The target is a GntR-family regulatory protein from Thermotogae, of the helix-turn-helix type, and the sequence here may cover just one domain of it.

Target sequence: MSGNQFVDFKKVDKHSGVPAYLQIINQIKAKVIIGQLKKGTQLPPVRELERIFDVNINTILKALERLKIEGLVEAEQGVGYFISGDIDIDRDVVNTVENLVQRLKSKNVDLYTTLALIEEVWNNG

The starting design, a helical minibinder of 63 residues: NEEDELREFYSALVAELYEKGLEPEEEKIDALTSEEFEKVAKAWKKGGKKNAVKIFKDFLKKR

Folding the sequences together gives this model.
């Protein structure tokens, strides 16, 4: 079990072709969408995020400042960064994704293949 | 605290790059290691924007 209950983030995939700061943004947004990070929740300190995501500290700052511009986080001087906004998405959308993942895992489809399939279907459908 | 200072420095550096029409240089900030970024931040705190830009450019030459 992870010893860090406030952070269940995954380190950046340096070979994915997605810029590191966007991967960090997307992970934070996803956790807001599924309700793991609620408005008012304090994010881990920037130094902890640096370790967790395994990126340079300036990359963490870039991601957080972009989320601030989008209205999803705020910085409180002397304290740190907090979730300040929400992403309004239908619960049925979240449930649909959860059901898809469960089904694909049962057929041994890995994450990379799942992402590729989603992108292909999205673009052609 | 340190986090506040780093956040303020990052914002100031980006703003300075945009003011000088150097938006592509923001991507070069991404190339710095944490140690290099912190040295630029210390240079800024000690000697201001000109000192920080000088040190920043020196690190970029090593790339």
């Amino acid at each position: 079990m992870s010893g860090n209950q406030f952070v269940d983030f995954k380190k950046v995939d340096k070979h994915s072709g997605v810029p590191a700061y966007l991967q960090i943004i997307n992970q934070i947004k996803a956790k807001v969408i599924i309700g793991q990070l609620k408005k008012g929740t304090q994010l881990p300190p920037v130094r902890e995020l640096e370790r967790i995501f395994d990126v340079n500290i300036n990359t963490i700052l870039k991601a957080l400042e972009r989320l601030k511009i989008e209205g999803l986080v705020e910085a409180e001087q002397g304290v740190g960064y907090f979730i300040s906004g929400d992403i309004d998405i239908d619960r049925d959308v979240v449930n649909t994704v959860e059901n898809l993942v469960q089904r694909l895992k049962s057929k041994n489809v890995d994450l990379y293949t799942t992402l590729a399939l989603i992108e292909e279907v999205w673009n052609n459908g | 605290n340190e986090e506040d200072e780093l956040r303020e420095f990052y914002s100031a550096l980006v703003a300075e790059l945009y003011e000088k029409g150097l938006e592509p240089e923001e991507e070069k900030i991404d190339a710095l290691t944490s140690e290099e970024f912190e040295k630029v931040a210390k240079a800024w705190k000690k000697g201001g924007k000109k000192n920080a830009v000088k040190i920043f450019k020196d690190f970029l030459k090593k790339r």

The site is mostly helical. Target residues V46, I57 and L61 offer nonpolar surface among the charged R47, E50, K62, E65 and R66, with N56 and N58 available for hydrogen bonds. Strand and loop residues from A75 to Y81 complete it. The binder meets this surface with its first three helices and the loop between helices 2 and 3. All structures and outcomes here are computed: they describe how good an interface is predicted to be, and no experiment supports them.

## Step 1: P24->H

P24 sits in the binder's helix 2 and has no lasting contact with the target. With histidine there the design ranks better, and it becomes the current lead. H24 finds no target partner either, so contacts don't explain the gain; removing a proline may ease the helix.

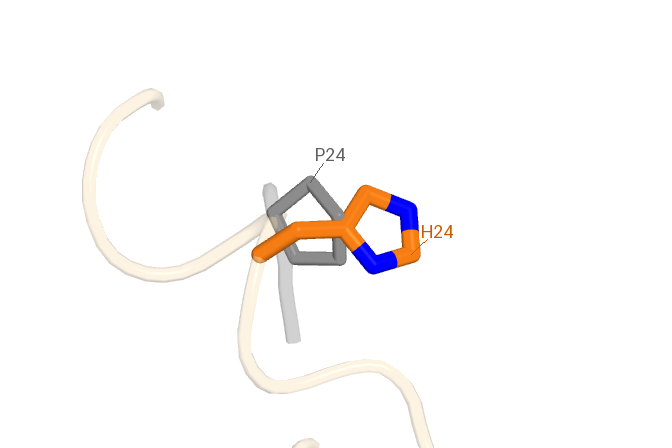
P24->H, with the old side chain gray and the new one orange; target residues, blue in close-ups, are too distant to appear here. In every panel, a dashed line is a polar contact in that particular model; a bond that most other predictions lack is treated as absent in the text.

## Step 2: L6->Q

L6, in binder helix 1, only grazes target R47, I57 and L61. The mutant is a far poorer predicted binder and is dropped. It cannot be placed on the target with any confidence. The leucine may support nonpolar packing where the binder's core meets the interface, a job ill suited to an amide.

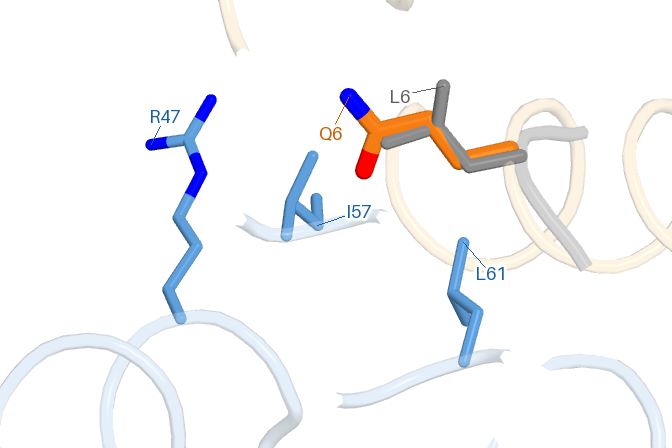
L6->Q beside target R47, I57 and L61.

## Step 3: E3->R

Near the start of helix 1, binder E3 rests against target V46. Predicted binding is far weaker with arginine, so E3 stays. No reliable bound arrangement emerges. A likely cause is the charge reversal, which puts a positive side chain in the neighbourhood of target R47.

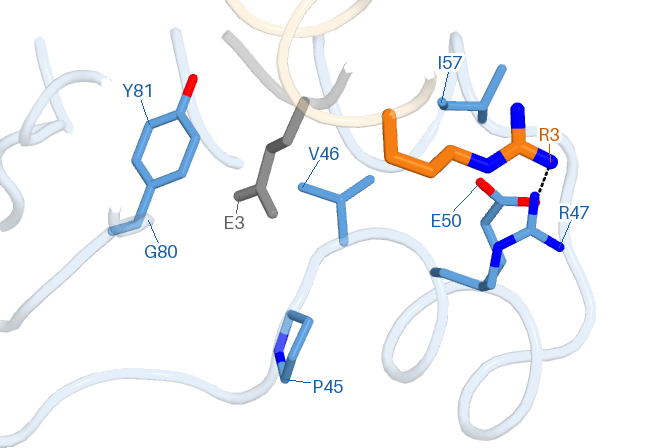
E3->R with nearby target residues, including V46, R47 and E50.

## Step 4: Y10->V

Binder Y10 extends from helix 1 across target L61, K62 and E65. The valine version ranks far worse and is discarded. Its position on the target is uncertain, probably because a short, branched side chain cannot cover the surface that the ring did.

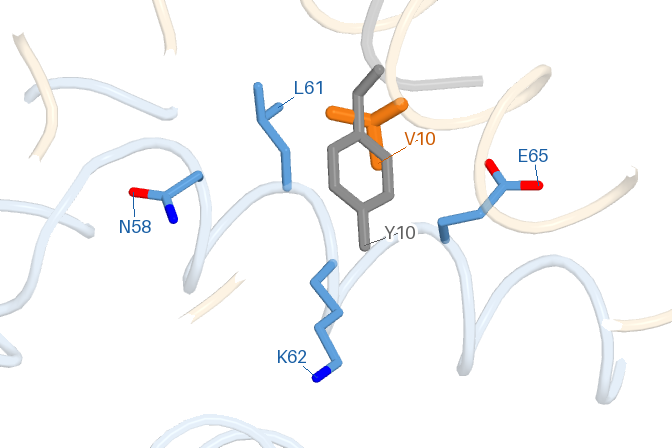
Y10->V facing target N58, L61, K62 and E65.

## Step 5: S11->V

Next along helix 1, binder S11 hydrogen-bonds to target E65. Valine gives a better predicted binder and joins H24 in the current lead. V11 lies against E65, trading the hydrogen bond for packing. A serine hydrogen bond that competes with water may be worth less than covering the glutamate's aliphatic stem.

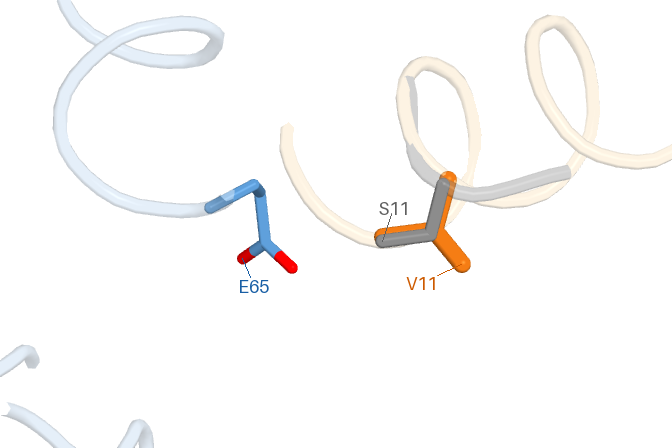
S11->V next to target E65.

## Step 6: K46->A

The binder's K46, in helix 3, makes no persistent contact with the target. The ranking is about the same with alanine, and the mutation is not kept. A46 also stays out of the interface, suggesting that this side chain matters little to it.

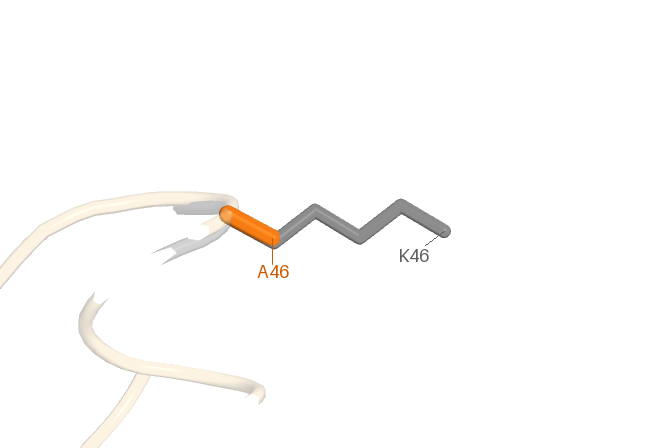
K46->A, with no target residue near enough to draw.

## Step 7: L6->Q

This mutation returns on a lead that now carries V11, with binder L6 still brushing target R47, I57 and L61. Again the design is predicted to bind far worse, and leucine is retained. This time Q6 settles against target I57, while binder S34 loses its backbone hydrogen bond to target N56. That loss on another helix suggests that L6 helps hold the binding face in shape.

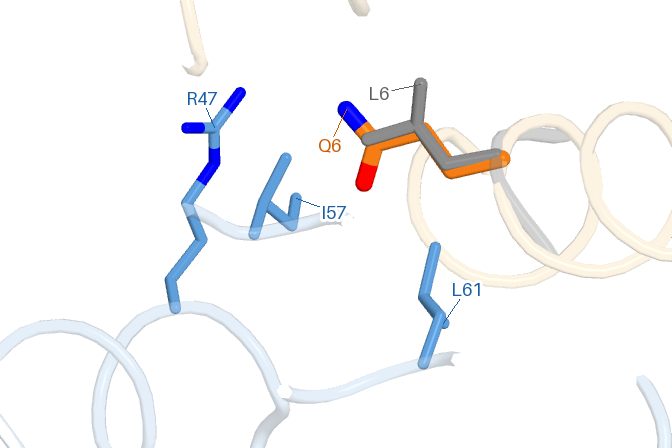
L6->Q shown with target R47, I57 and L61.

## Step 8: K61->A

Binder K61 lies in helix 4, without a regular partner on the target. Predicted binding is essentially unchanged, so the current lead stands. Alanine makes no steady contact either, consistent with a position that has no direct role in recognition.

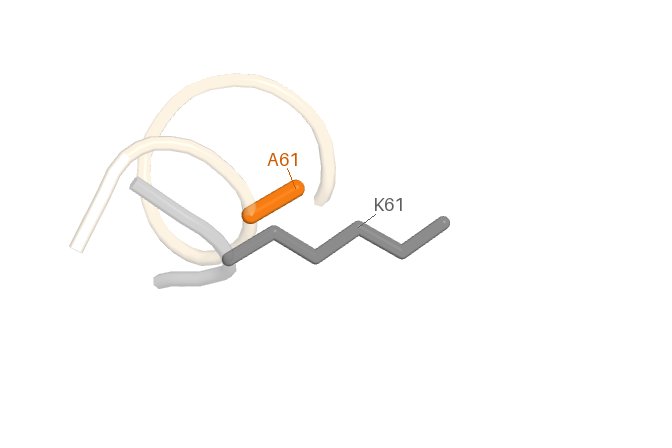
K61->A, with no target residue within drawing range.

## Step 9: D4->Q

In the first turn of helix 1, binder D4 leans on target Q77 and hydrogen-bonds to the backbone of G78. Glutamine ranks worse and is not adopted. It keeps both interactions, so the contacts leave the drop unexplained. Aspartate may be preferable because it is less flexible, or because negative charge suits a helix's N-terminal end.

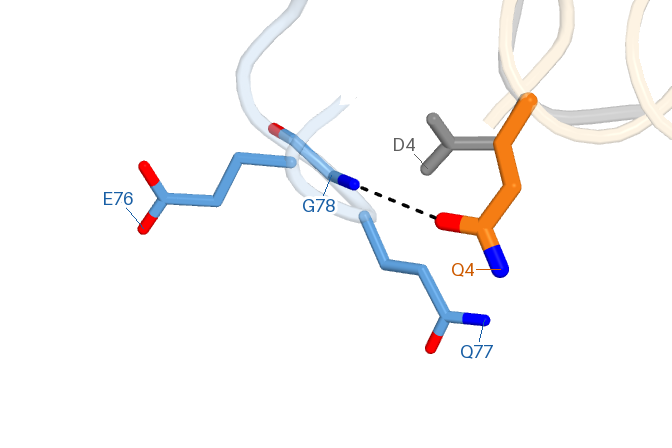
D4->Q alongside target E76, Q77 and G78.

## Step 10: R7->E

Binder R7 reaches from helix 1 to lie against target A75 and Y81. Reversing its charge makes a far poorer predicted binder, and R7 remains. E7 forms a salt bridge with target K68 and both touches and hydrogen-bonds to Y81, but it loses A75 and approaches the negative E65. The lost packing and the repulsion plausibly outweigh the new polar contacts.

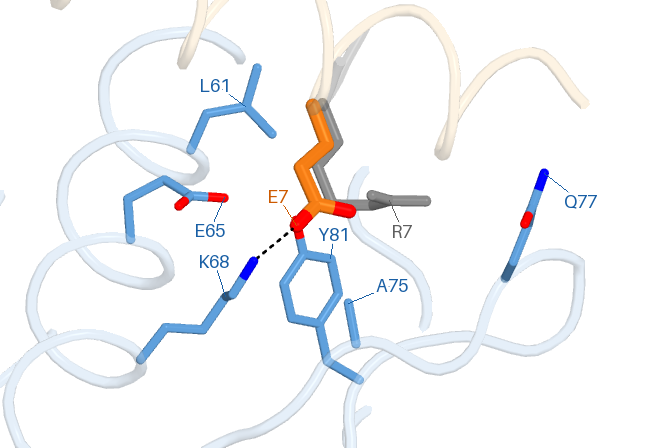
R7->E among target residues including E65, K68, A75 and Y81.

## Step 11: R7->K

Here the arginine covering target A75 and Y81 becomes lysine, preserving the charge. The design is predicted to bind far worse and is set aside. K7 touches the same residues, so the contacts alone give no reason. Together with the glutamate result, this suggests that arginine's reach and flat guanidinium group supply something that positive charge alone cannot.

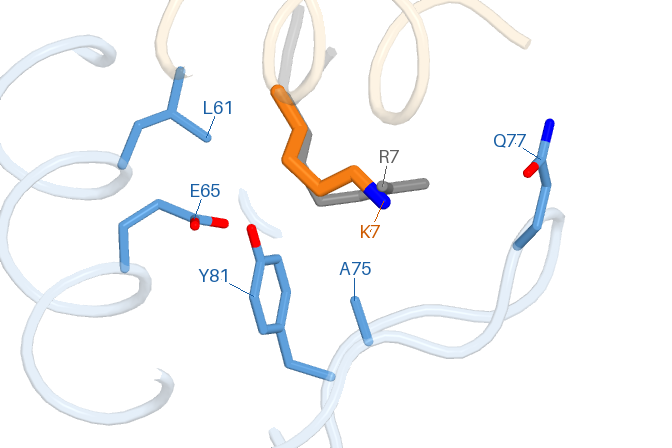
R7->K near target E65, A75, Q77 and Y81.

## Step 12: G47->A

The binder's G47 is in helix 3 and has no sustained target contact. Predicted binding is stronger with alanine, which enters the current lead alongside H24 and V11. A47 gains no target partner, and binder F37 even loses its contact with target I57. The benefit may instead lie in the fold, since alanine favors a helix much more than glycine does.

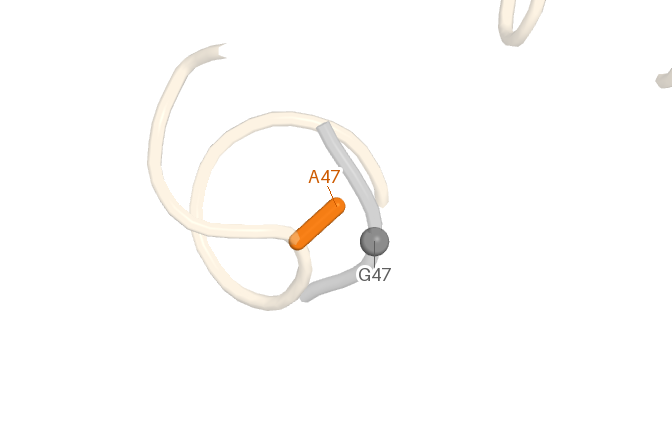
G47->A, too far from the target for any of its residues to be shown.

## Step 13: Y10->Q

Glutamine now replaces the binder tyrosine that spans target L61, K62 and E65. This design ranks far worse, and Y10 is kept. Q10 touches L61 and hydrogen-bonds to the backbone of target N58, but gives up K62 and E65. The backbone bond from binder S34 to target N56 also disappears. As with valine, the missing ingredient seems to be the ring's broad surface.

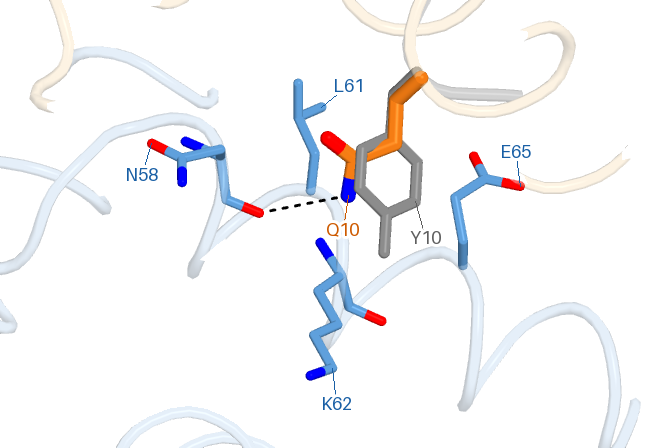
Y10->Q opposite target N58, L61, K62 and E65.

## Step 14: L32->F

From the loop after helix 2, binder L32 hydrogen-bonds through its backbone to target N56 and N58. Phenylalanine is predicted to bind about as well and is not carried forward. Both bonds survive, which probably explains the tolerance: the main chain makes these contacts.

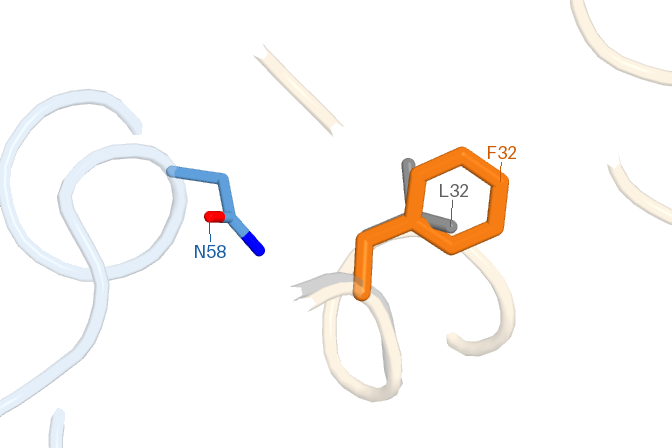
L32->F beside target N58.

## Step 15: D4->P

Proline takes the place of binder D4, which contacts target Q77 and the G78 backbone. The result is a far poorer predicted binder, leaving the current lead as it is. P4 merely skims G78, with neither the Q77 contact nor the hydrogen bond. Losing these may be why proline costs more than glutamine, which retained both.

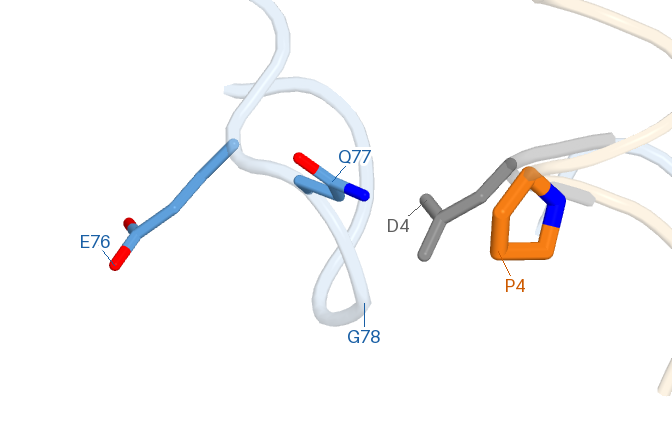
D4->P with target E76, Q77 and G78.

## Step 16: E38->M

On helix 3, binder E38 forms a salt bridge with target R47. Methionine ranks about level with it, and the glutamate stays. M38 lies along R47, so packing may compensate for the lost charge pair, or the bridge may contribute little in the first place.

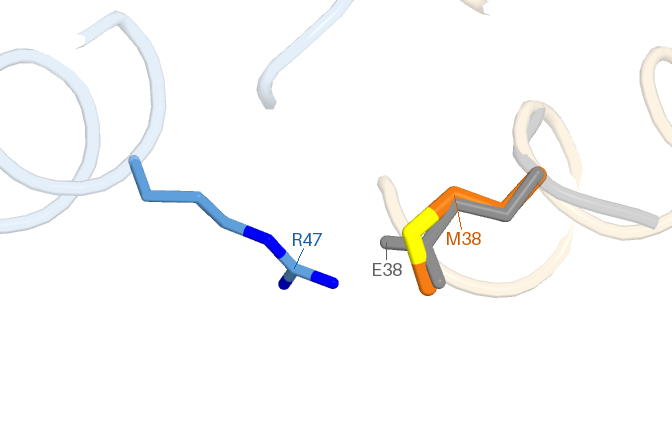
E38->M next to target R47.

## Step 17: S34->R

Binder S34, early in helix 3, nestles against target I57. It hydrogen-bonds to target E50 and the I57 backbone, and through its own backbone to N56. Predicted binding is weaker with arginine, so serine is retained.

R34 forms a salt bridge with E50 and presses against target R47, E50 and I57, but the serine's hydrogen bonds to I57 and N56 are gone, and R47 is a like charge close by. Elsewhere, binder L6 and F37 gain contact with target I57, and binder I29 with target N58. Meanwhile F37 leaves N58, and binder D30 loses its bridge to target K62. The bulky residue appears to shift the interface at a spot better suited to a small polar one.

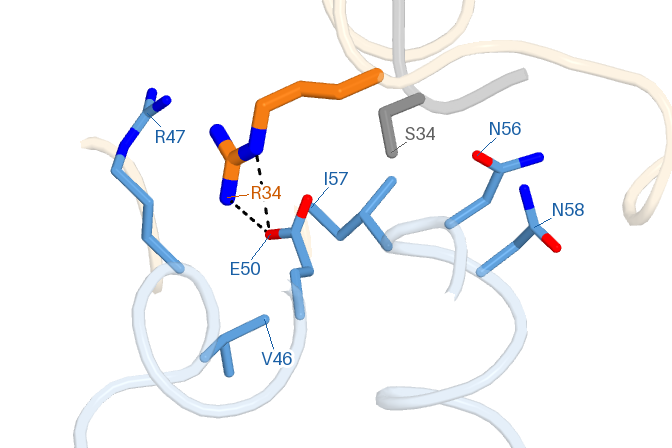
S34->R amid target residues including R47, E50, N56 and I57.

## Step 18: D30->H

Binder D30, in helix 2, sits against target K62 and forms a salt bridge with it. The histidine design is predicted to bind worse and is not kept. H30 makes only a hydrogen bond to K62, and binder S34 loses its backbone bond to target N56. A mostly neutral ring is probably a poorer partner for lysine than a carboxylate.

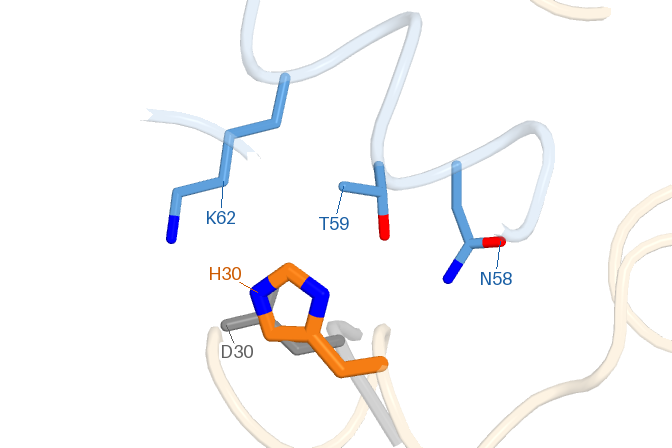
D30->H near target N58, T59 and K62.

## The resulting design

The best design is the lead from step 12, carrying S11->V, P24->H and G47->A. It ranks far better than the start, and its interface is predicted with confidence. Of the changed residues, only V11 is in steady contact with the target.

Final sequence: NEEDELREFYVALVAELYEKGLEHEEEKIDALTSEEFEKVAKAWKKAGKKNAVKIFKDFLKKR

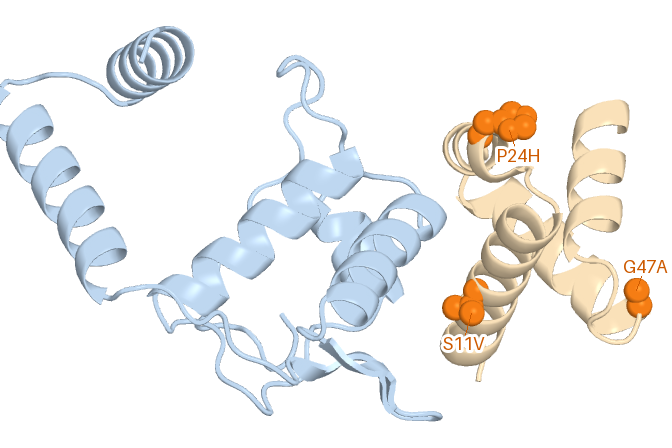
The whole final complex, with the target pale blue, the binder pale orange, and the side chains from S11->V, P24->H and G47->A as orange spheres.

## What this target wants

On binder helix 1, the predictions favor a broad aromatic residue at position 10 over target L61, K62 and E65, and arginine at 7 against target A75 and Y81. They also favor glutamate at 3 by target V46, aspartate at 4 by target Q77 and G78, and valine at 11 against target E65. Leucine at 6 is worth preserving despite its light contact.

Beyond that helix, they favor a carboxylate at binder position 30 for target K62, and a small hydrogen-bonding residue at 34 beside target E50, N56 and I57. Position 32 binds through its backbone and tolerates phenylalanine, while 38 tolerates methionine. The salt bridges from binder E2 and E26 to target R47 and R66 persist, though no step tests them. Away from the interface, replacing a helical proline or glycine improves predicted binding, possibly by steadying the fold.

The predictions argue against placing arginine near target R47, making position 6 polar, shrinking the ring at 10, or putting proline at 4. They also advise caution with swaps such as R7->K and D4->Q, which keep the same target partners and still weaken predicted binding.